User: The target is a DUF5618 domain-containing protein from the Bacteroidota/Chlorobiota group, and the binder is an antibody Fv.

Target: MSQEELQETKQKNYAEAIRYMDNAKETLKKAGKENNQYSDCKYVRIACGTAYNGVLIALDAYLLLKGVEKKSRKSIEYYREQIGKIDKKLLNRLNIAYKVLHLEGYYDGILDARTVKDSFDEAYLIIDYIKPA

Starting design: VH: DVQLQESGPSLVKPSQTLSLTCSVTGDSTIIAGVSWIRKFPGNRLEYMGYVLYDGDINYNPSLKSRISITRDTSKNQYYLDLNSVTTEDTATYYCANVNPKYWGQGTLVTVSA VL: DIVLTQSPATLSVTPGNSVSLSCRASQSVLSLLHWYQQKSHESPRLLIKYASTLFSGIPSRFRGRGRGTRFRLSINSVETEDFGMYFCQQYFYFPSTFGGGTKLEIK

Predicted complex (target, then binder):
């Protein structure tokens, strides 16, 4: 992949991942918040699911930039395997993001605003792996 | 609300397979999957592993080749198999959701000759 | 594996007094630490999730705090129903791990 192709891939996918995060934040505003607790877990669930999809966009781009062949079916096991061969720190961040955005956020609904912020921070740390120069 | 309940034998001989069932009733849509956790004599808790609704499975490395966690979504049941048990596997076994916050009542399994 | 060290192992208290229990993690688990109560012959009962969030139906006399490696559970004005075992659990790294517990008993 040429240097121009690499930079274009980063710019396109980073912008898309950030768009997902912006959408997730807008959804969080609908949840309501009092005393650092969200009031409506439905909107927290949707927001965390949207943020997690933003993370997956970034990971797909990251793997492409590392020369990993694109696969049509992408389970968490797939990401763990491919990321684990390349970068153990990123693998650890993936496992954290999976837990807090997908398992706790999307399926369970986190009401604690500090934990939701930590979850979104983890998403941004992963997305930064494809941030353009 | 969701309810989880363990069932299976209370006595297993060494070298055999310990097999337990977790039955999930109520609103099962509020859990992502089921985990198995055991409490040894002396109050030590060990997270054994989980299986999620979407098929993600993860096992504690300390149990790696001995453990199998499976599910039957049509029956809303989850299964624990622990192979080649010893007296060290005597514990109260719980099924729970993954994080967990909903726990079954627990079932004591004694491994004895 | 992440080691959680709970102290004290046993805490004797007269009902009406307040107590504080400690849990220390061998490395940072951010705020992904939960507190459980377990009475004899019962399953664990979730009290606090994410270090400080009171679980539904838990009395406000329970309070959790902490982040990173140091966590505390406080019980304001202990009631007779509060005696039993208390466990911390981290769910930041897999496998999830539990502390050894603190027994809260009547003085």
């Amino acid at each position: 992949m040429s240097q121009e192709e690499l930079q274009e891939t980063k710019q396109k996918n980073y912008a898309e991942a950030i768009r997902y995060m912006d959408n997730a934040k807008e959804t969080l505003k609908k949840a309501g918040k009092e005393n650092n607790q969200y009031s409506d877990c439905k909107y927290v669930r949707i927001a965390c699911g949207t943020a997690y999809n933003g993370v997956l966009i970034a990971l797909d781009a990251y793997l492409l930039l590392k020369g990993v062949e694109k696969k049509s079916r992408k389970s968490i096991e797939y990401y763990r395997e491919q990321i684990g061969k390349i970068d153990k720190k990123l693998l650890n961040r993936l496992n954290i993001a999976y837990k807090v955005l997908h398992l706790e956020g999307y399926y369970d609904g986190i009401l604690d605003a500090r934990t939701v912020k930590d979850s979104f921070d983890e998403a941004y740390l992963i997305i930064d792996y494809i941030k353009p120069a | 609300d969701v309810q989880l309940q363990e069932s299976g034998p209370s006595l297993v001989k060494p070298s055999q397979t310990l097999s337990l069932t977790c039955s999930v009733t109520g609103d099962s849509t509020i859990i992502a999957g089921v985990s198995w956790i055991r409490k040894f004599p002396g109050n030590r808790l060990e997270y054994m592993g989980y299986v999620l609704y979407d098929g993600d499975i993860n096992y504690n490395p300390s149990l790696k080749s001995r453990i199998s966690i499976t599910r039957d979504t049509s029956k809303n049941q989850y299964y624990l198999d622990l192979n080649s048990v010893t007296t060290e596997d005597t514990a109260t076994y719980y099924c729970a959701n993954v994080n967990p916050k909903y726990w079954g009542q627990g079932t004591l399994v004694t491994v004895s000759a | 594996d992440i080691v959680l060290t709970q102290s004290p192992a046993t805490l004797s208290v007269t009902p009406g007094n307040s107590v504080s229990l400690s849990c220390r993690a061998s490395q940072s688990v951010l705020s992904l630490l939960h507190w459980y109560q377990q009475k004899s012959h019962e399953s664990p009962r979730l009290l606090i999730k994410y270090a400080s969030t009171l679980f539904s139906g838990i009395p406000s006399r329970f309070r959790g705090r902490g982040r990173g490696t140091r966590f505390r559970l406080s019980i304001n004005s202990v009631e007779t129903e509060d005696f039993g075992m208390y466990f911390c659990q981290q769910y930041f790294y897999f496998p999830s791990t539990f502390g050894g517990g603190t027994k809260l008993e009547i003085k």

How does it sit?

Reply: All structures here are predicted, and every outcome is computed from them rather than measured. Numbering runs sequentially along each chain. HC and LC mark the antibody's heavy and light chains; unprefixed residues are the target's.

The Fv covers a mostly helical surface. HC CDR-H2 reaches I76, R80, Y98 and L103, while LC CDR-L3 lies against I96 and K99. Salt bridges join HC K101 and LC K49 to D108, and LC R67 to D118. This design is our initial baseline.

User: What does HC A32P/K101R do?

Reply: It ranks worse. In the baseline, HC A32 rests against Y107 and HC K101 pairs with D108, but the mutant cannot be placed reliably. Proline may strain CDR-H1, or arginine may fit poorly despite keeping the charge.

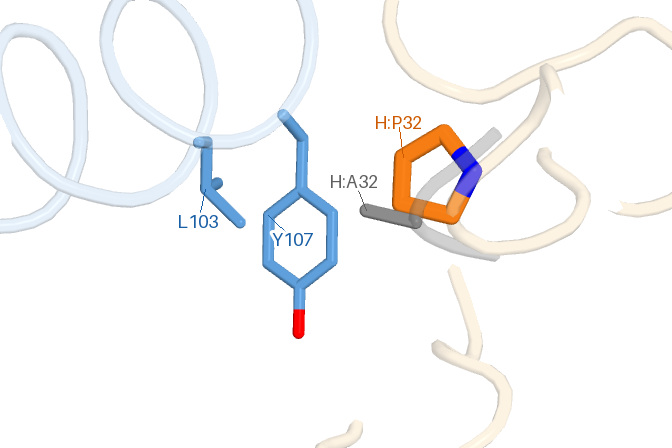
HC A32P near target L103 and Y107, with the old side chain gray, the new one orange and target residues blue. Dashes in these pictures mark polar contacts in a single prediction; the description keeps to bonds found in a majority of the models.

User: And LC S52D/F94D?

Reply: This mutant also ranks worse. LC S52 hydrogen-bonds to R114, and LC F94 grazes K99. Aspartates might seem suited to those positive neighbours, but the mutant's docking is too uncertain to show whether they pair.

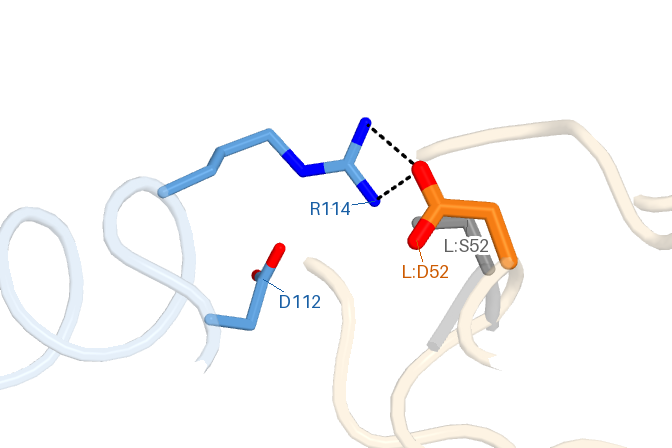
LC S52D beside target D112 and R114.

User: What about HC D56V/N99K?

Reply: It ranks far worse. HC D56 touches I76, forms a salt bridge with R80 and hydrogen-bonds to Y98; HC N99 hydrogen-bonds to E104. No dependable arrangement emerges for the mutant. Valine cannot make those polar bonds and lysine may be too long, so either could be responsible.

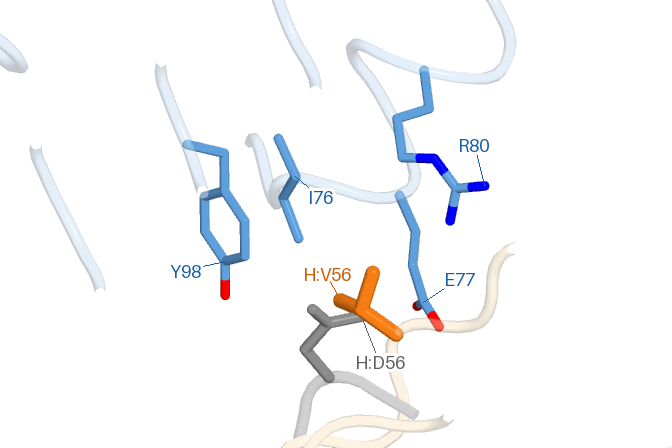
HC D56V among target I76, E77, R80 and Y98.

User: How does HC D56N with LC Y91F fare?

Reply: Worse than the baseline. HC N56 stays against I76 but loses the bonds to R80 and Y98. The LC 91 ring, stripped of its hydroxyl, trades contact with K99 for E104. The lost polar bonds are a plausible cause, though the replacements cannot be separated.

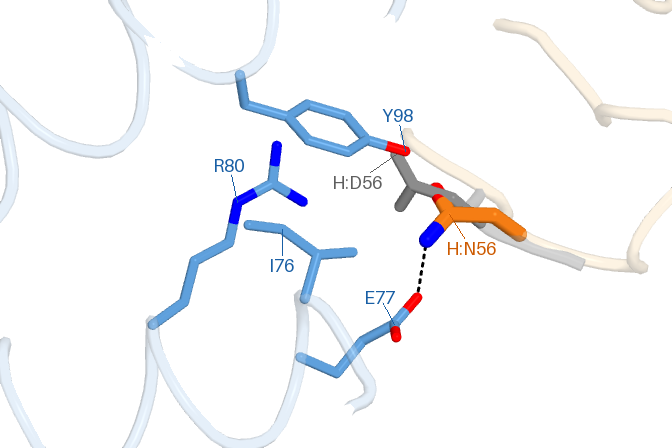
HC D56N with target I76, E77, R80 and Y98.

User: What happens with HC D54N and LC Y91S?

Reply: The mutant ranks far better and becomes the baseline. Where LC Y91 leans on K99, the small serine hydrogen-bonds to E104. HC 54 goes from brushing Y98 and H102 to no consistent contact. Elsewhere, HC N99 switches its hydrogen bond from E104 to D108, and the salt bridges from HC D56 to R80 and HC K101 to D108 disappear. Serine may let the interface settle more comfortably, but removing the HC 54 charge could also contribute.

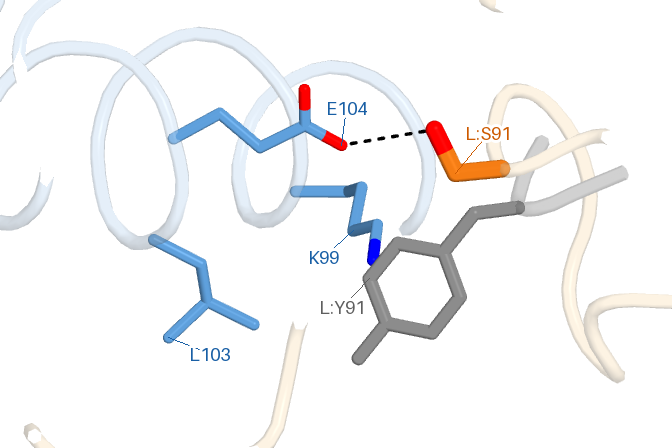
LC Y91S near target K99, L103 and E104.

User: And HC N99K with LC S91N?

Reply: That ranks far worse. HC N99 lies against E104 and hydrogen-bonds to K99 and D108, whereas lysine only skims L103, E104 and D108. LC N91 bonds to K99 instead of E104, and HC L52 leaves L103. Both side chains grow, which suggests this polar centre has little room for them.

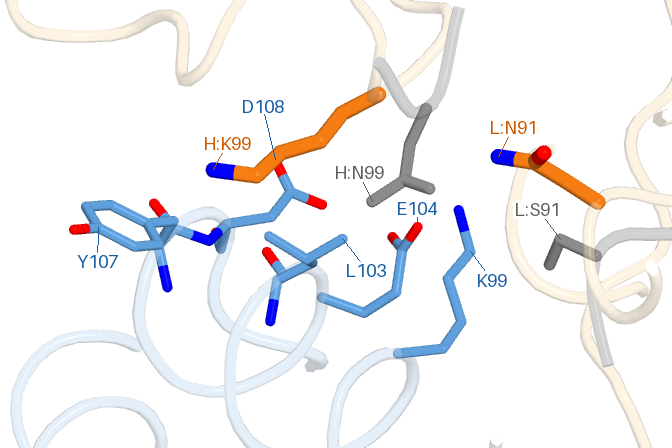
HC N99K and LC S91N around target K99, L103, E104, Y107 and D108.

User: What comes of HC I57L with LC F94E?

Reply: It ranks better, and both replacements join the baseline. LC F94 has no lasting contact, but glutamate lies along K99 and forms a salt bridge with it. HC 57 keeps its backbone hydrogen bond to R80. The new charge pair is the likelier explanation, although it is not tested alone.

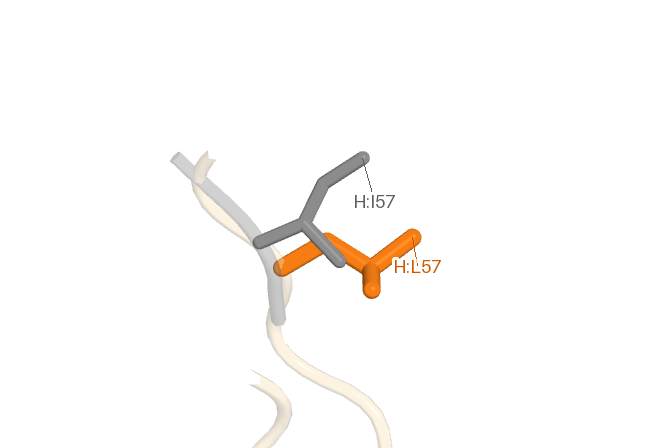
HC I57L, with no target residue near enough to draw.

User: How about HC D56G with LC E94D?

Reply: The ranking is far worse. LC D94 preserves the K99 salt bridge. Glycine at HC 56, however, gives up I76 and the Y98 hydrogen bond, only grazing E77, and HC L57 loses its bond to R80. That points toward a loosened CDR-H2, without clearing the shorter acid.

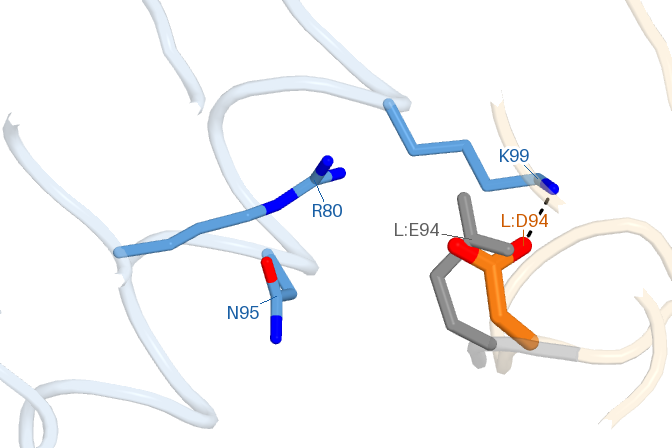
LC E94D near target R80, N95 and K99.

User: What does HC L52V do?

Reply: It ranks about the same, so leucine stays. HC L52 rests on L103, while the shorter valine only just reaches L103 and Y98. HC D56 gains contact with Y98, perhaps compensating.

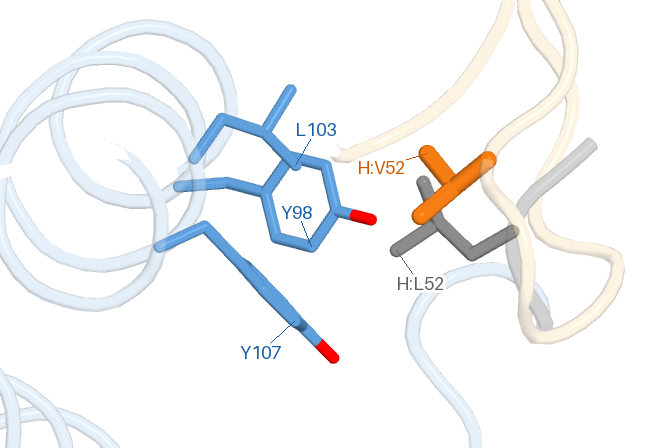
HC L52V facing target Y98, L103 and Y107.

User: And LC S91Y/E94F?

Reply: Restoring these starting residues ranks far worse. Tyrosine touches E104 but lacks serine's hydrogen bonds to E104 and, through the backbone, K99. Phenylalanine loses the K99 salt bridge. Together they suggest that this charged patch prefers polar partners to rings.

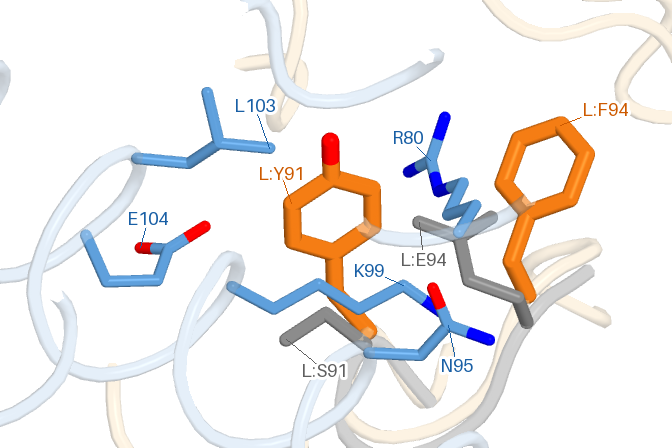
LC S91Y/E94F with target R80, N95, K99, L103 and E104.

User: What about HC L57P?

Reply: Far worse is where it ranks. The backbone hydrogen bond to R80 vanishes, leaving a faint contact with E77, and neighbouring HC D56 loses I76 and its Y98 bond. Proline restricts the backbone and has no amide hydrogen, so it probably distorts this stretch.

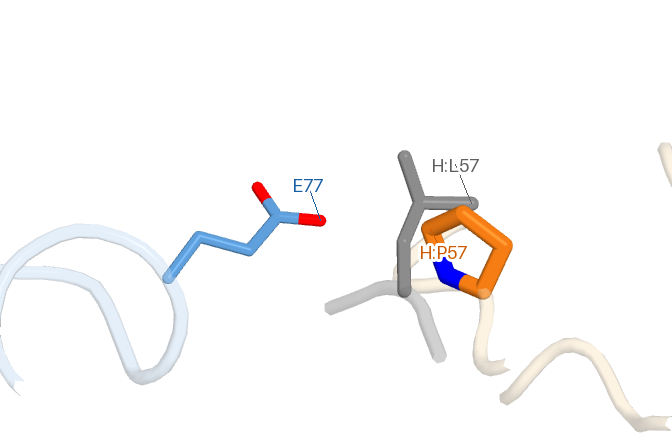
HC L57P beside target E77.

User: How does HC L57I with LC Y93N compare?

Reply: It ranks worse. HC I57 merely brushes E77 and R80, without the backbone bond. LC Y93 lies against I96, whereas asparagine leaves it and grazes N92. Isoleucine makes that R80 bond in an earlier baseline, so uncovering hydrophobic I96 may matter more.

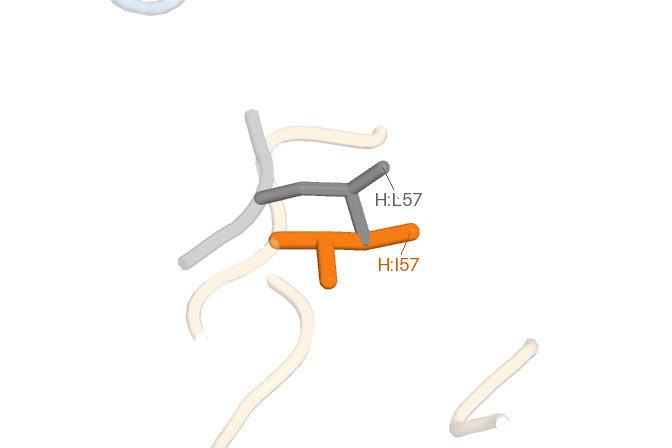
HC L57I, with no target residue close enough to appear.

User: And LC F92H?

Reply: This single replacement ranks far worse. LC F92 spans I96 and E122; histidine retains only I96, and HC Y50 loses contact with L103. A smaller, more polar ring seems a poor cover for this partly hydrophobic surface.

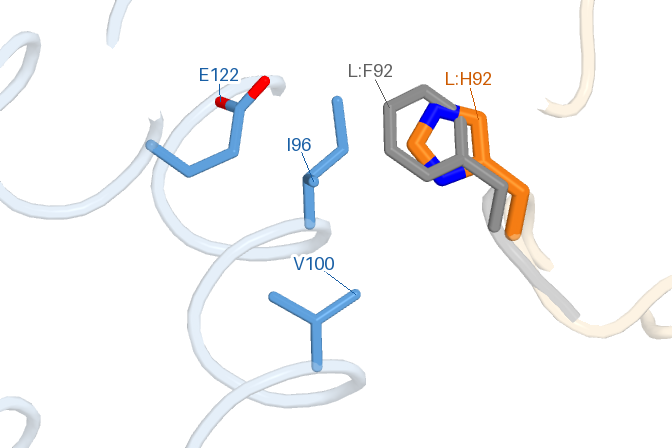
LC F92H near target I96, V100 and E122.

User: What happens with LC L30N/F92S?

Reply: The mutant ranks far worse. LC L30 sits against D118, but asparagine makes only glancing contact with D118 and E122. LC S92 has no stable partner, and LC S91 loses its backbone bond to K99. As with histidine, this fits a need for a large nonpolar side chain at LC 92, though LC N30 may add to the loss.

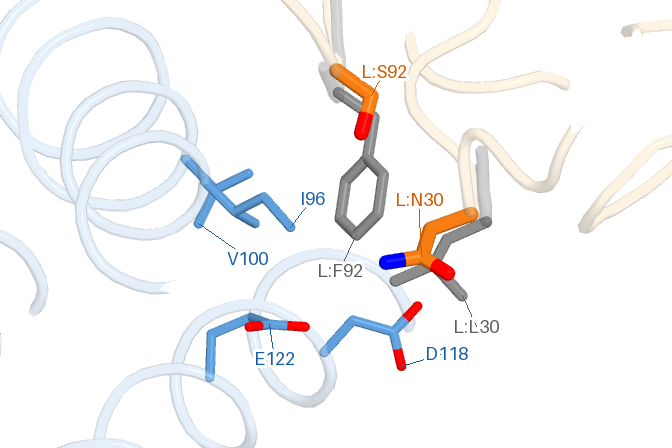
LC L30N/F92S with target I96, V100, D118 and E122.

User: How about LC L30N/S96A?

Reply: It ranks worse. LC N30 again loses close contact with D118, while LC 96 skims K99 as either serine or alanine. The LC S91 backbone bond to K99 goes too. New contacts, including a salt bridge from LC K49 to E104, do not make up the difference. Losing leucine's packing is the more visible suspect.

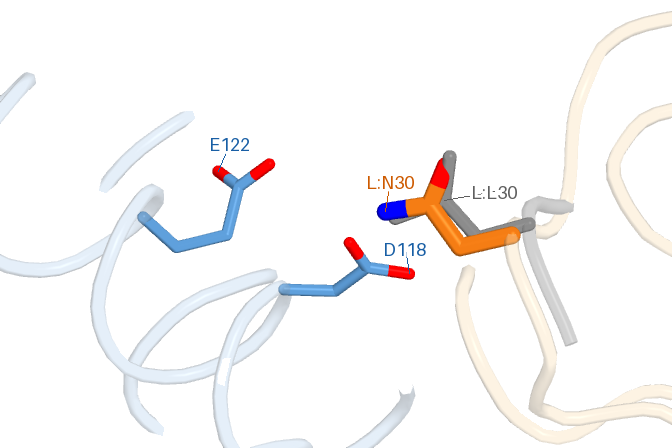
LC L30N beside target D118 and E122.

User: What does LC L32F do?

Reply: It ranks better and becomes the baseline. Leucine contacts V100 and T115; phenylalanine keeps both and extends to E104, probably filling the space more fully. Around it, LC K49 gains a salt bridge with D108, and LC Y50 moves its hydrogen bond from E104 to D108. The bonds from HC N99 to D108 and the LC S91 backbone to K99 are lost.

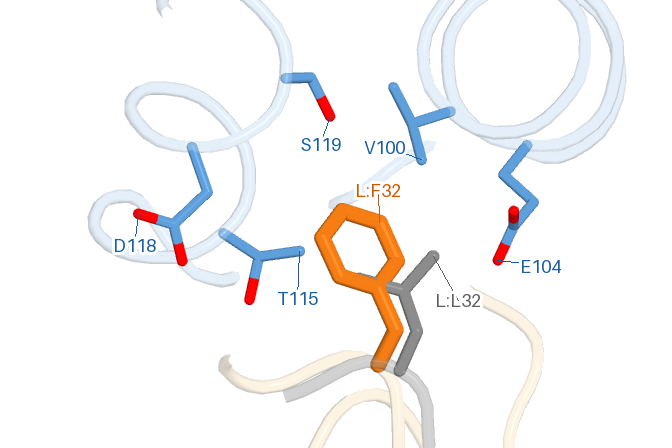
LC L32F among target V100, E104, T115, D118 and S119.

User: Which design is best overall?

Reply: The one carrying HC D54N/I57L and LC L32F/Y91S/F94E. It ranks far better than the start, and its interface is predicted with confidence.

Final design: VH: DVQLQESGPSLVKPSQTLSLTCSVTGDSTIIAGVSWIRKFPGNRLEYMGYVLYNGDLNYNPSLKSRISITRDTSKNQYYLDLNSVTTEDTATYYCANVNPKYWGQGTLVTVSA VL: DIVLTQSPATLSVTPGNSVSLSCRASQSVLSFLHWYQQKSHESPRLLIKYASTLFSGIPSRFRGRGRGTRFRLSINSVETEDFGMYFCQQSFYEPSTFGGGTKLEIK

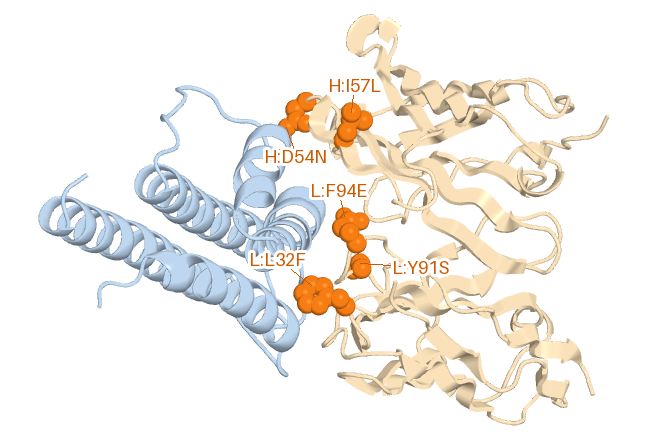
The whole final complex, with the target pale blue, the binder pale orange and side chains differing from the start as orange spheres.

User: So what does this target want from a binder?

Reply: The predictions favor aromatic cover over I96 and V100. Single replacements support phenylalanine at LC 32 and LC 92. Paired ones suggest keeping LC Y93 against I96 and LC L30 against D118.

The charged centre appears to prefer a small hydrogen-bonding serine at LC 91 for E104, glutamate at LC 94 for K99, and asparagine at HC 99. In the final model, HC K101 and LC K49 supply positive partners for D108, as LC R67 does for D118.

In CDR-H2, the predictions favor HC D56 against I76 and Y98, and an HC 57 backbone free to bond with R80, while HC 52 tolerates leucine or valine. Avoid proline at HC 57 and smaller, polar residues at LC 92. With less certainty, since these come only in pairs, avoid lysine at HC 99, rings at LC 91 and LC 94, and replacing HC D56.